The target is a DUF2188 family protein from Rhodanobacteraceae.

Target sequence: MALVIYDIPFSPDLAGLWHVQMNGVPMENFETRVGAIAYAVQQSKLLGVHNGLQVLVSVEGADGIWREFESNAKRPVSGLQ

Starting antibody Fv, numbered sequentially along each chain: VH: QVQLQESGPGLVKPSETLSLTCTVSGFSVSGYDWHWVRQAPGKGLEWLGVIRQSGRTFYNTPFTSRLTISVDTSKNQFSLKLSSVTAADTAVYYCARGWNRYLDHWGQGTLVTVSS VL: EIVLTQSPDFQSVTPKEKVTITCRASQSIGFGLHWYQQKPDQSPKLLIKHFSELASGIPSRFSGSGSGTDFTLTINSLEAEDAATYYCQQNRRELFTFGQGTKLEIK

This is the structural model for those sequences.
Amino acid sequence: MALVIYDIPFSPDLAGLWHVQMNGVPMENFETRVGAIAYAVQQSKLLGVHNGLQVLVSVEGADGIWREFESNAKRPVSGLQ
Amino acid sequence: QVQLQESGPGLVKPSETLSLTCTVSGFSVSGYDWHWVRQAPGKGLEWLGVIRQSGRTFYNTPFTSRLTISVDTSKNQFSLKLSSVTAADTAVYYCARGWNRYLDHWGQGTLVTVSS
Amino acid sequence: EIVLTQSPDFQSVTPKEKVTITCRASQSIGFGLHWYQQKPDQSPKLLIKHFSELASGIPSRFSGSGSGTDFTLTINSLEAEDAATYYCQQNRRELFTFGQGTKLEIK
């Protein structure tokens, strides 16, 4: 199974940058959280459409809990999301 | 290569503060999330809390009033303080590195005994 | 509060057999379940992340699967070195929670 998860933290680092990770690997840095989310959503659409991968965007809430979304589906697939 | 090493007193008196330090080698402490996990003798793993790259902290509910996790970037260390300890706090304490969801590197652990 | 319940608590196993350990979440946690191995007198070690992805350096005899609330760790053709306690862990509901552990011993 090929599951890809993009992570967007709630807060920036001390330098004011939001670090997007893909399966724990650093990808790109952004000066806004909205920009980081937009990047992850764009990547999830590109990878999911062309490769048959399951790609999720995971966003950390203010409570520290990560919530996952599948950008090319209206709801998560049970047990795999 | 990443290495984590816990250090601190092995014996703490009841009602006092348990204080531990994790020294990080091979990576900057400022680049990751840092966790404390403990394991009472013969028992399972219990997550205590985390300090994020941002400096934000999140603590497991039973420890919210007693636990402080902090980072010292100049020493490449992070630390735990647990106040008002009792015998129930006797455990092996592990520091660990996190990637948001899971703990990919663990220290060797240090036993802390709470005894009069 | 979310509870992770592992089954069994303890199992005596024979080398080369297939071994299955389960972890049940009290609420759906999606893909947010991970597995750790703790050998006697050692620190825990990440084994499986995101319920089915092997961590770096983990032998292919280990595999994970699951859906919603029910997750399974499988060891195909058990080796003697796999005698350890196995923990599941989640971070989707309630920051971090560990299961109670499953201890495997070699017969």

All structures and outcomes here are computed predictions, untested by experiment.

## Candidate 1: L:Gly30 and L:Leu95

Problem: What happens when the light chain takes two substitutions, L:glycine 30 to threonine in CDR-L1 and L:leucine 95 to tyrosine in CDR-L3?

Solution: Predicted binding is reduced. In the starting design, our first reference, L:Leu95 rests against target Gly64 and Ile65, while L:Gly30 has no stable contact. The candidate cannot be placed reliably on the target. Tyrosine may be too bulky here, but either substitution could be responsible.

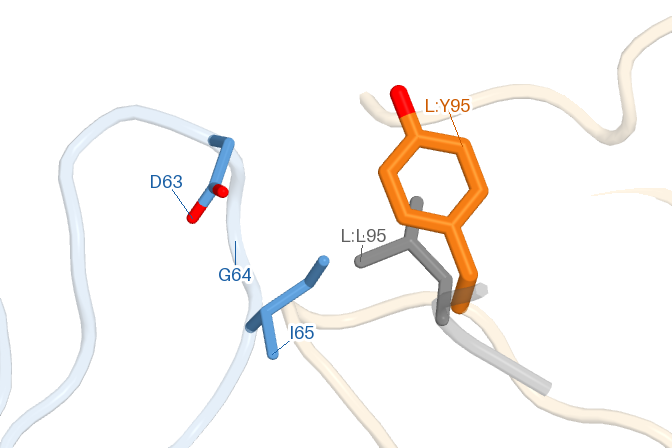
L:leucine 95 to tyrosine beside target Asp63, Gly64 and Ile65, with the old side chain gray, the new one orange and target residues blue. Here and below, any dashes link polar atoms that lie close in one sampled model; the text follows the consensus of the predictions, so the two can differ.

## Candidate 2: L:Glu94

Problem: How does L:glutamate 94 to glycine, in CDR-L3, fare?

Solution: Predicted binding is essentially unchanged, so the reference stays. The glutamate only grazes target Ile65, and the glycine version has no dependable modelled position. The acidic side chain seems to contribute little.

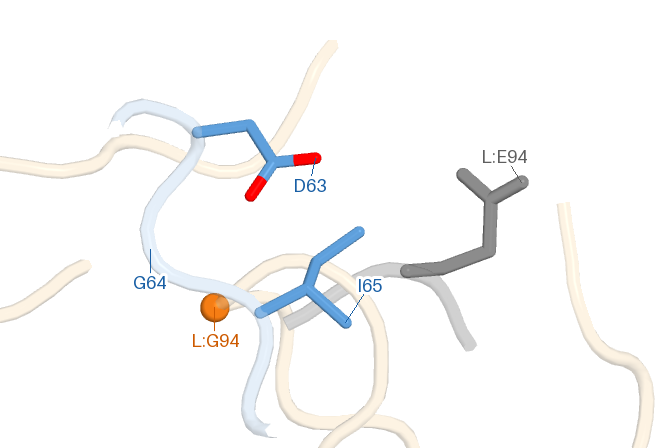
L:glutamate 94 to glycine near target Asp63, Gly64 and Ile65.

## Candidate 3: H:Ser54

Problem: What does H:serine 54 to threonine do in the heavy chain's CDR-H2?

Solution: It gives a poorer predicted binder. The serine brushes the target loop at Ser11, Pro12 and Leu14. Threonine's extra methyl group might crowd that loop, but the candidate's placement is too uncertain to tell.

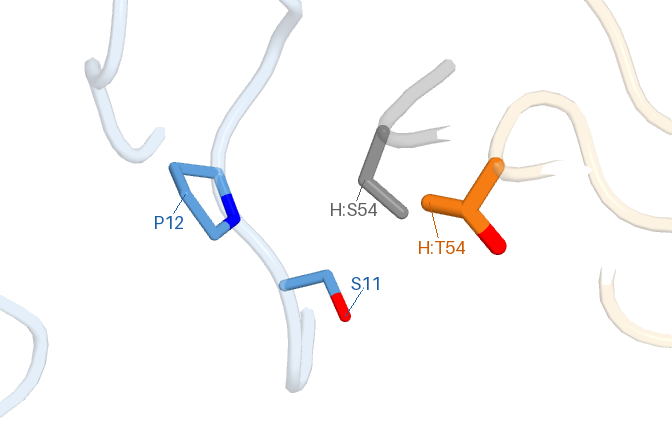
H:serine 54 to threonine beside target Ser11 and Pro12.

## Candidate 4: H:Arg52

Problem: What follows from H:arginine 52 to asparagine, also in CDR-H2?

Solution: Predicted binding is reduced. The arginine forms a salt bridge with target Glu60 and a hydrogen bond to the backbone of target Gly64. No reliable complex emerges with asparagine, which is neutral and probably too short to replace those links.

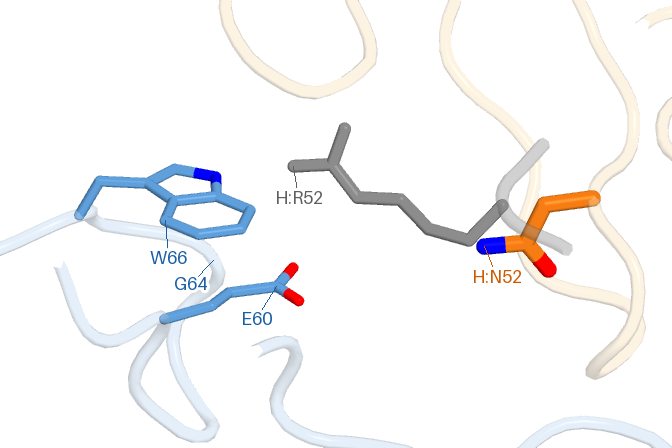
H:arginine 52 to asparagine with target Glu60, Gly64 and Trp66.

## Candidate 5: H:Gly55 and L:Glu94

Problem: What comes of pairing H:glycine 55 to arginine in CDR-H2 with L:glutamate 94 to arginine in CDR-L3?

Solution: This is a better predicted binder, and it becomes the reference. H:Arg55 lies against target Leu14, where glycine had no lasting contact. L:Arg94, replacing a barely engaged glutamate, hydrogen bonds to the target backbone at Ala62 and Asp63, leans on Asp63 and Gly64, and pairs its own backbone with that of Gly64.

Elsewhere, L:Lys49 gains a hydrogen bond to target Asn23, while H:Asn100 loses one to target Asp7. A long, positive side chain plausibly suits the acidic stretch around target Asp63, though this candidate alone cannot divide the credit.

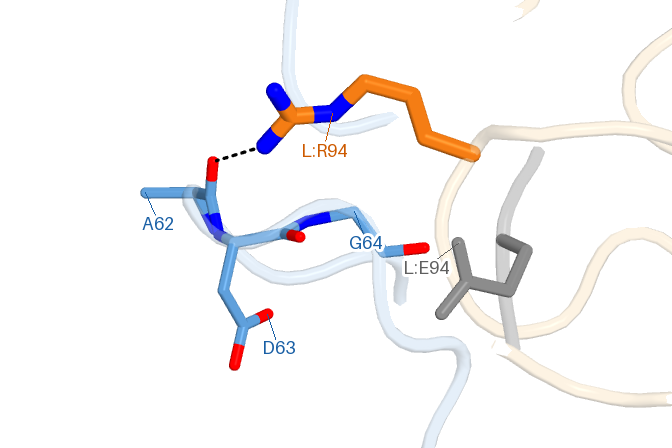
L:glutamate 94 to arginine beside target Ala62, Asp63 and Gly64.

## Candidate 6: L:Lys49

Problem: What is the effect of L:lysine 49 to glutamine, in the framework next to CDR-L2?

Solution: Predicted binding is greatly improved, and the substitution is carried forward. Lysine hydrogen bonds to the backbone of target Asn23, whereas glutamine hardly reaches that residue. The gains appear nearby: L:His50 hydrogen bonds to target Asp7 and L:Glu53 settles against target Leu3, although H:Arg101 loses its salt bridge to Asp7. Removing the lysine's charge or its tether may let CDR-L2 sit more comfortably.

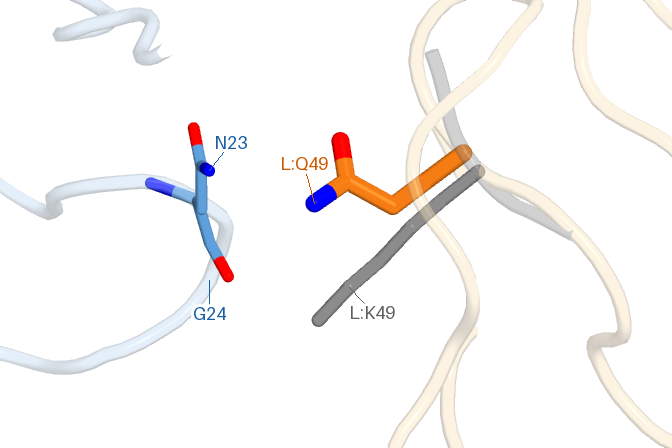
L:lysine 49 to glutamine near target Asn23 and Gly24.

## Candidate 7: H:Arg52 and L:Phe51

Problem: How do H:arginine 52 to histidine in CDR-H2 and L:phenylalanine 51 to tyrosine in CDR-L2 perform together?

Solution: They make a much poorer predicted binder. The salt bridge to target Glu60 disappears, and histidine finds no stable partner. Tyrosine meets target Leu3 just as phenylalanine does, so suspicion falls on the histidine, though the pair does not isolate it.

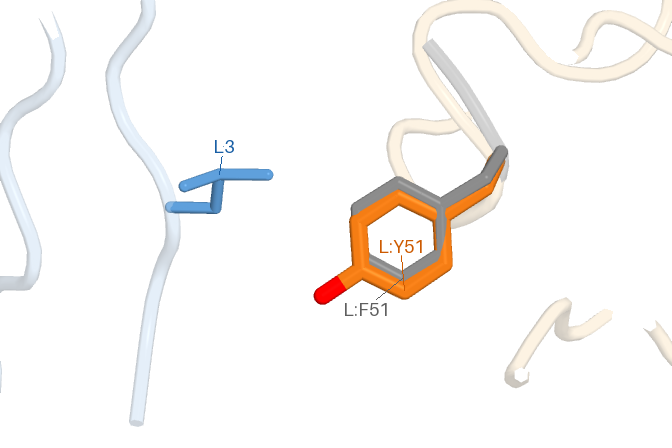
L:phenylalanine 51 to tyrosine beside target Leu3.

## Candidate 8: H:Asn100

Problem: What happens with H:asparagine 100 to tryptophan in CDR-H3?

Solution: Predicted binding is sharply reduced. The compact asparagine nestles against target Pro9 and Trp66. With tryptophan, the antibody has no convincing placement, perhaps because the double ring needs more room than this site offers.

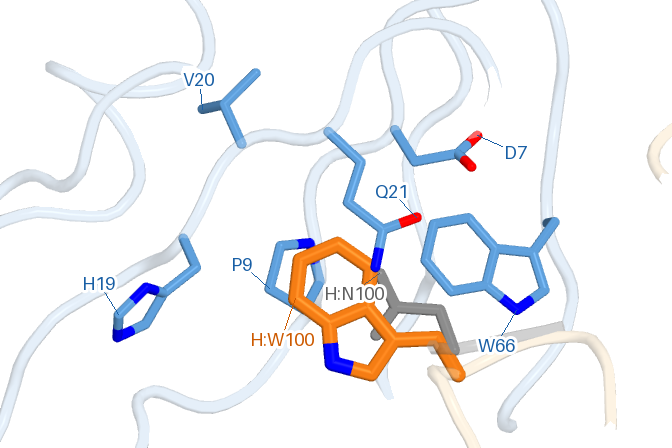
H:asparagine 100 to tryptophan among target Asp7, Pro9, His19, Gln21 and Trp66.

## Candidate 9: H:Arg55

Problem: What does H:arginine 55 to glycine, a return to the starting CDR-H2 residue, do?

Solution: Predicted binding is improved, making this the new reference. Glycine keeps only a trace of the arginine's contact with target Leu14. However, H:Gln53 now hydrogen bonds to the backbone of target Ser11 and presses on Pro12, and H:Asn100 meets target Asp7.

Glycine's flexibility may help CDR-H2 fit the target loop, outweighing lost links from L:Arg93 to target Gly64 and from L:Arg94 to target Glu60. The result also suggests that L:Arg94 drives the gain in candidate 5.

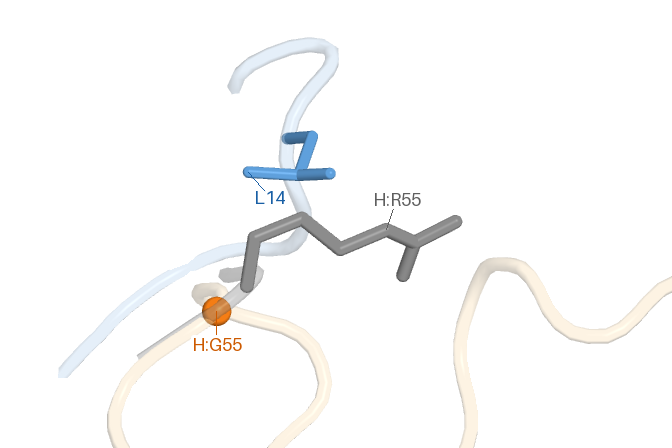
H:arginine 55 to glycine near target Leu14.

## Candidate 10: H:Asn100

Problem: How does the design respond to H:asparagine 100 to phenylalanine in CDR-H3?

Solution: It becomes a poorer predicted binder. Both side chains touch target Asp7, Pro9 and Trp66, but H:Gln53 now loses its hold on target Ser11 and Pro12, and the hydrogen bond to target Gln21 passes from H:Tyr32 to H:Trp99. A ring here may displace neighbouring loops, which would fit the heavier penalty for the larger tryptophan.

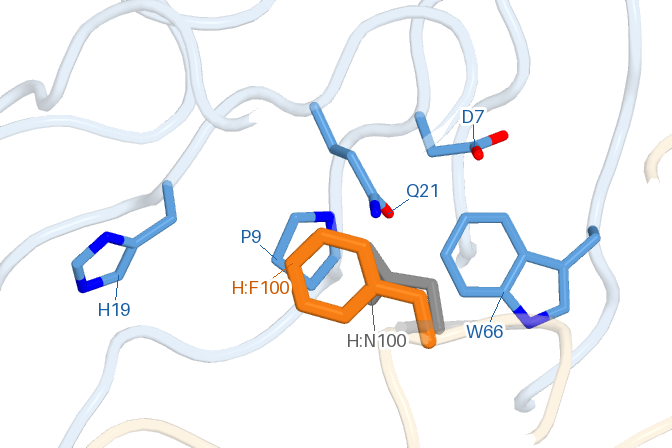
H:asparagine 100 to phenylalanine with target Asp7, Pro9 and Trp66.

## Candidate 11: L:Ser28 and L:Gly30

Problem: What results from L:serine 28 to alanine plus L:glycine 30 to phenylalanine, both in CDR-L1?

Solution: Predicted binding is greatly reduced. In the reference, L:Ser28 has no consistent contact and L:Gly30 just skims target Glu68. The candidate's docking is too uncertain to interpret. Like candidate 1, it hints that L:Gly30 resists enlargement, but neither tests that position alone.

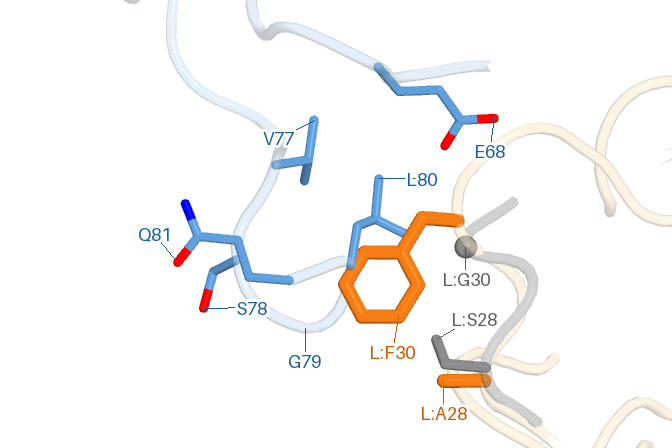
L:serine 28 to alanine and L:glycine 30 to phenylalanine, with target Glu68 and Val77 through Gln81.

## Candidate 12: H:Arg52

Problem: How does H:arginine 52 to leucine fare in CDR-H2?

Solution: The candidate is a far poorer predicted binder. Hydrophobic leucine cannot replace the salt bridge to target Glu60 and makes no lasting contact of its own. The antibody shifts, costing H:Tyr32 and H:Gln53 their hydrogen bonds to target Gln21 and Ser11. New contacts, including H:Trp99 against target Pro26, apparently do not compensate.

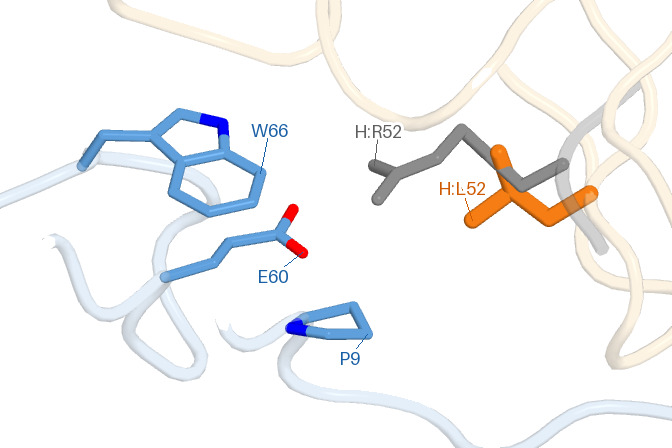
H:arginine 52 to leucine near target Pro9, Glu60 and Trp66.

## Candidate 13: L:His50

Problem: What does L:histidine 50 to isoleucine do in CDR-L2?

Solution: Predicted binding is reduced. Isoleucine preserves the packing against target Ile5 but cannot make histidine's hydrogen bond to target Asp7. Although H:Arg101 regains its salt bridge to that aspartate, H:Tyr32 and H:Gln53 lose hydrogen bonds. The position seems to suit a side chain that can both pack and donate a hydrogen bond.

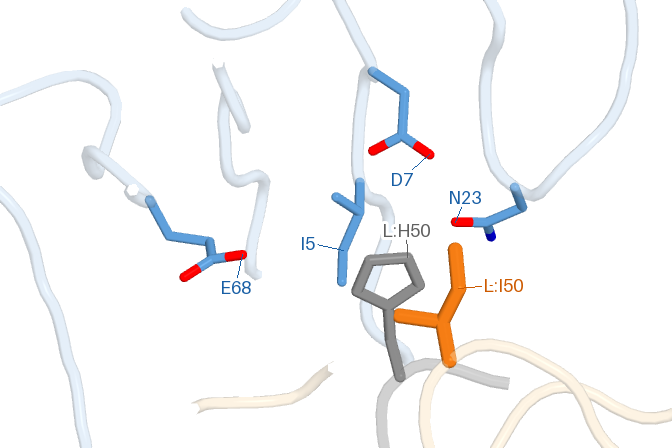
L:histidine 50 to isoleucine with target Ile5, Asp7, Asn23 and Glu68.

## Candidate 14: H:Tyr102 and L:His50

Problem: What if H:tyrosine 102 to glutamine in CDR-H3 accompanies L:histidine 50 to glutamate in CDR-L2?

Solution: A much poorer predicted binder results, with no trustworthy model of the complex. In the reference, H:Tyr102 lightly touches target Asp7 and Gly24, while L:His50 engages target Ile5 and Asp7. Glutamate would probably repel the aspartate, though losing the tyrosine ring could also matter.

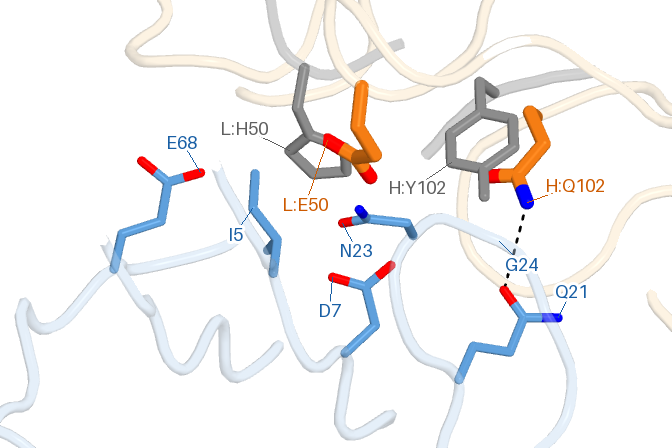
H:tyrosine 102 to glutamine and L:histidine 50 to glutamate near target Ile5, Asp7, Gln21 and Gly24.

## Candidate 15: L:Gly32

Problem: What is the effect of L:glycine 32 to glutamine in CDR-L1?

Solution: Predicted binding is strongly reduced. Glycine makes only glancing contact with target Glu68, whereas glutamine reaches target Trp66. Meanwhile H:Tyr32 loses its bond to target Gln21, and H:Gln53 lets go of target Ser11 and Pro12. The added side chain may act as a wedge, gaining a local contact at the heavy chain's expense.

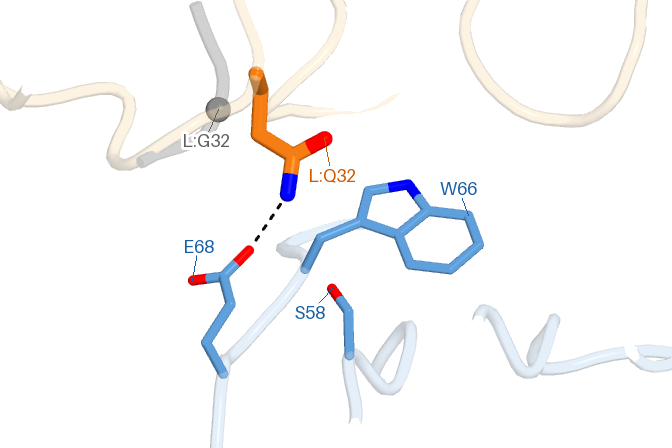
L:glycine 32 to glutamine beside target Ser58, Trp66 and Glu68.

## Candidate 16: H:Trp99

Problem: What follows from H:tryptophan 99 to leucine in CDR-H3?

Solution: Predicted binding stays about level, and the reference keeps its tryptophan. That ring lies against target His19 and Gln21. Leucine leans on target Gly24 instead, and H:Tyr32 loses its hydrogen bond to Gln21. One patch of packing appears able to stand in for another.

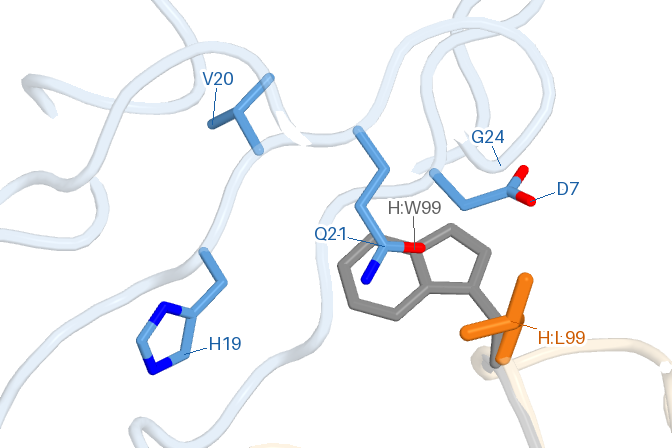
H:tryptophan 99 to leucine with target His19, Gln21 and Gly24.

## Candidate 17: H:Arg52

Problem: How does H:arginine 52 to histidine, in CDR-H2, perform on its own?

Solution: It yields a far poorer predicted binder. Histidine makes no stable contact in place of the salt bridge to target Glu60. H:Asn100 also slips off target Asp7 and Pro9, though H:Tyr102 gains a hydrogen bond to the backbone of target Gly24. This substitution alone could therefore account for the drop in candidate 7.

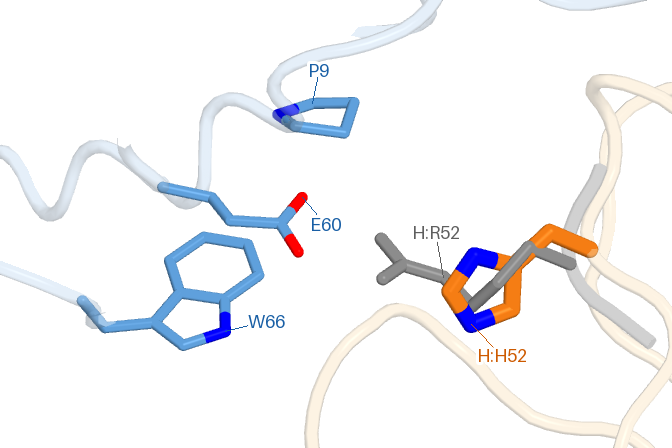
H:arginine 52 to histidine near target Pro9, Glu60 and Trp66.

## What the predictions favor

Candidate 9 ranks highest. It is a far better predicted binder than the start, with a confidently modelled interface, and differs only by L:lysine 49 to glutamine and L:glutamate 94 to arginine.

Final sequence: VH: QVQLQESGPGLVKPSETLSLTCTVSGFSVSGYDWHWVRQAPGKGLEWLGVIRQSGRTFYNTPFTSRLTISVDTSKNQFSLKLSSVTAADTAVYYCARGWNRYLDHWGQGTLVTVSS VL: EIVLTQSPDFQSVTPKEKVTITCRASQSIGFGLHWYQQKPDQSPKLLIQHFSELASGIPSRFSGSGSGTDFTLTINSLEAEDAATYYCQQNRRRLFTFGQGTKLEIK

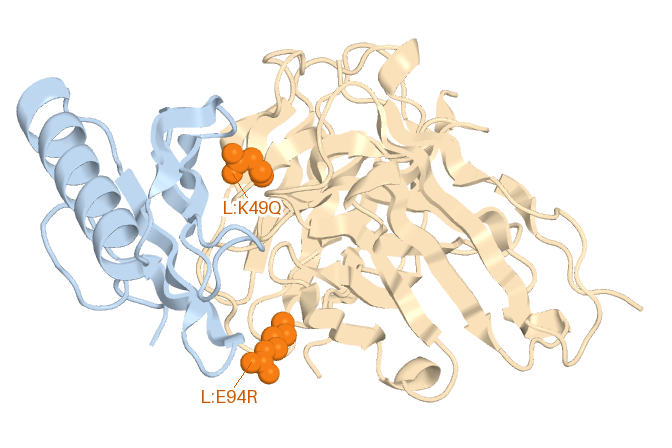
The final complex, with the target pale blue, the binder pale orange and the side chains that differ from the start as orange spheres.

The predictions favor a binder that meets this target's acidic residues with well-placed arginines and hydrogen bond donors. The clearest case is H:Arg52, paired with target Glu60, where asparagine, leucine and histidine all reduce predicted binding. L:His50 suits the mixed hydrophobic and acidic surface of target Ile5 and Asp7, and L:Arg94 suits the target backbone around Ala62 and Gly64. Positive charge is not favored everywhere, however: neutral L:Gln49 and flexible H:Gly55 outrank lysine and arginine, apparently by letting their neighbours engage.

Other modelled contacts are not tested by substitution. H:Arg101 bonds to target Ser58 and Glu68, H:Gln53 holds the target loop from Ser11 to Leu14, and L:Phe31 covers target Leu56 and Val77.

Hydrophobic packing at H:Trp99 can come from either tryptophan or leucine, but elsewhere the predictions often favor staying small. They argue against aromatic rings in place of H:Asn100, against added bulk at H:Ser54 and L:Gly32 and, less certainly, against enlarging L:Gly30 or L:Leu95.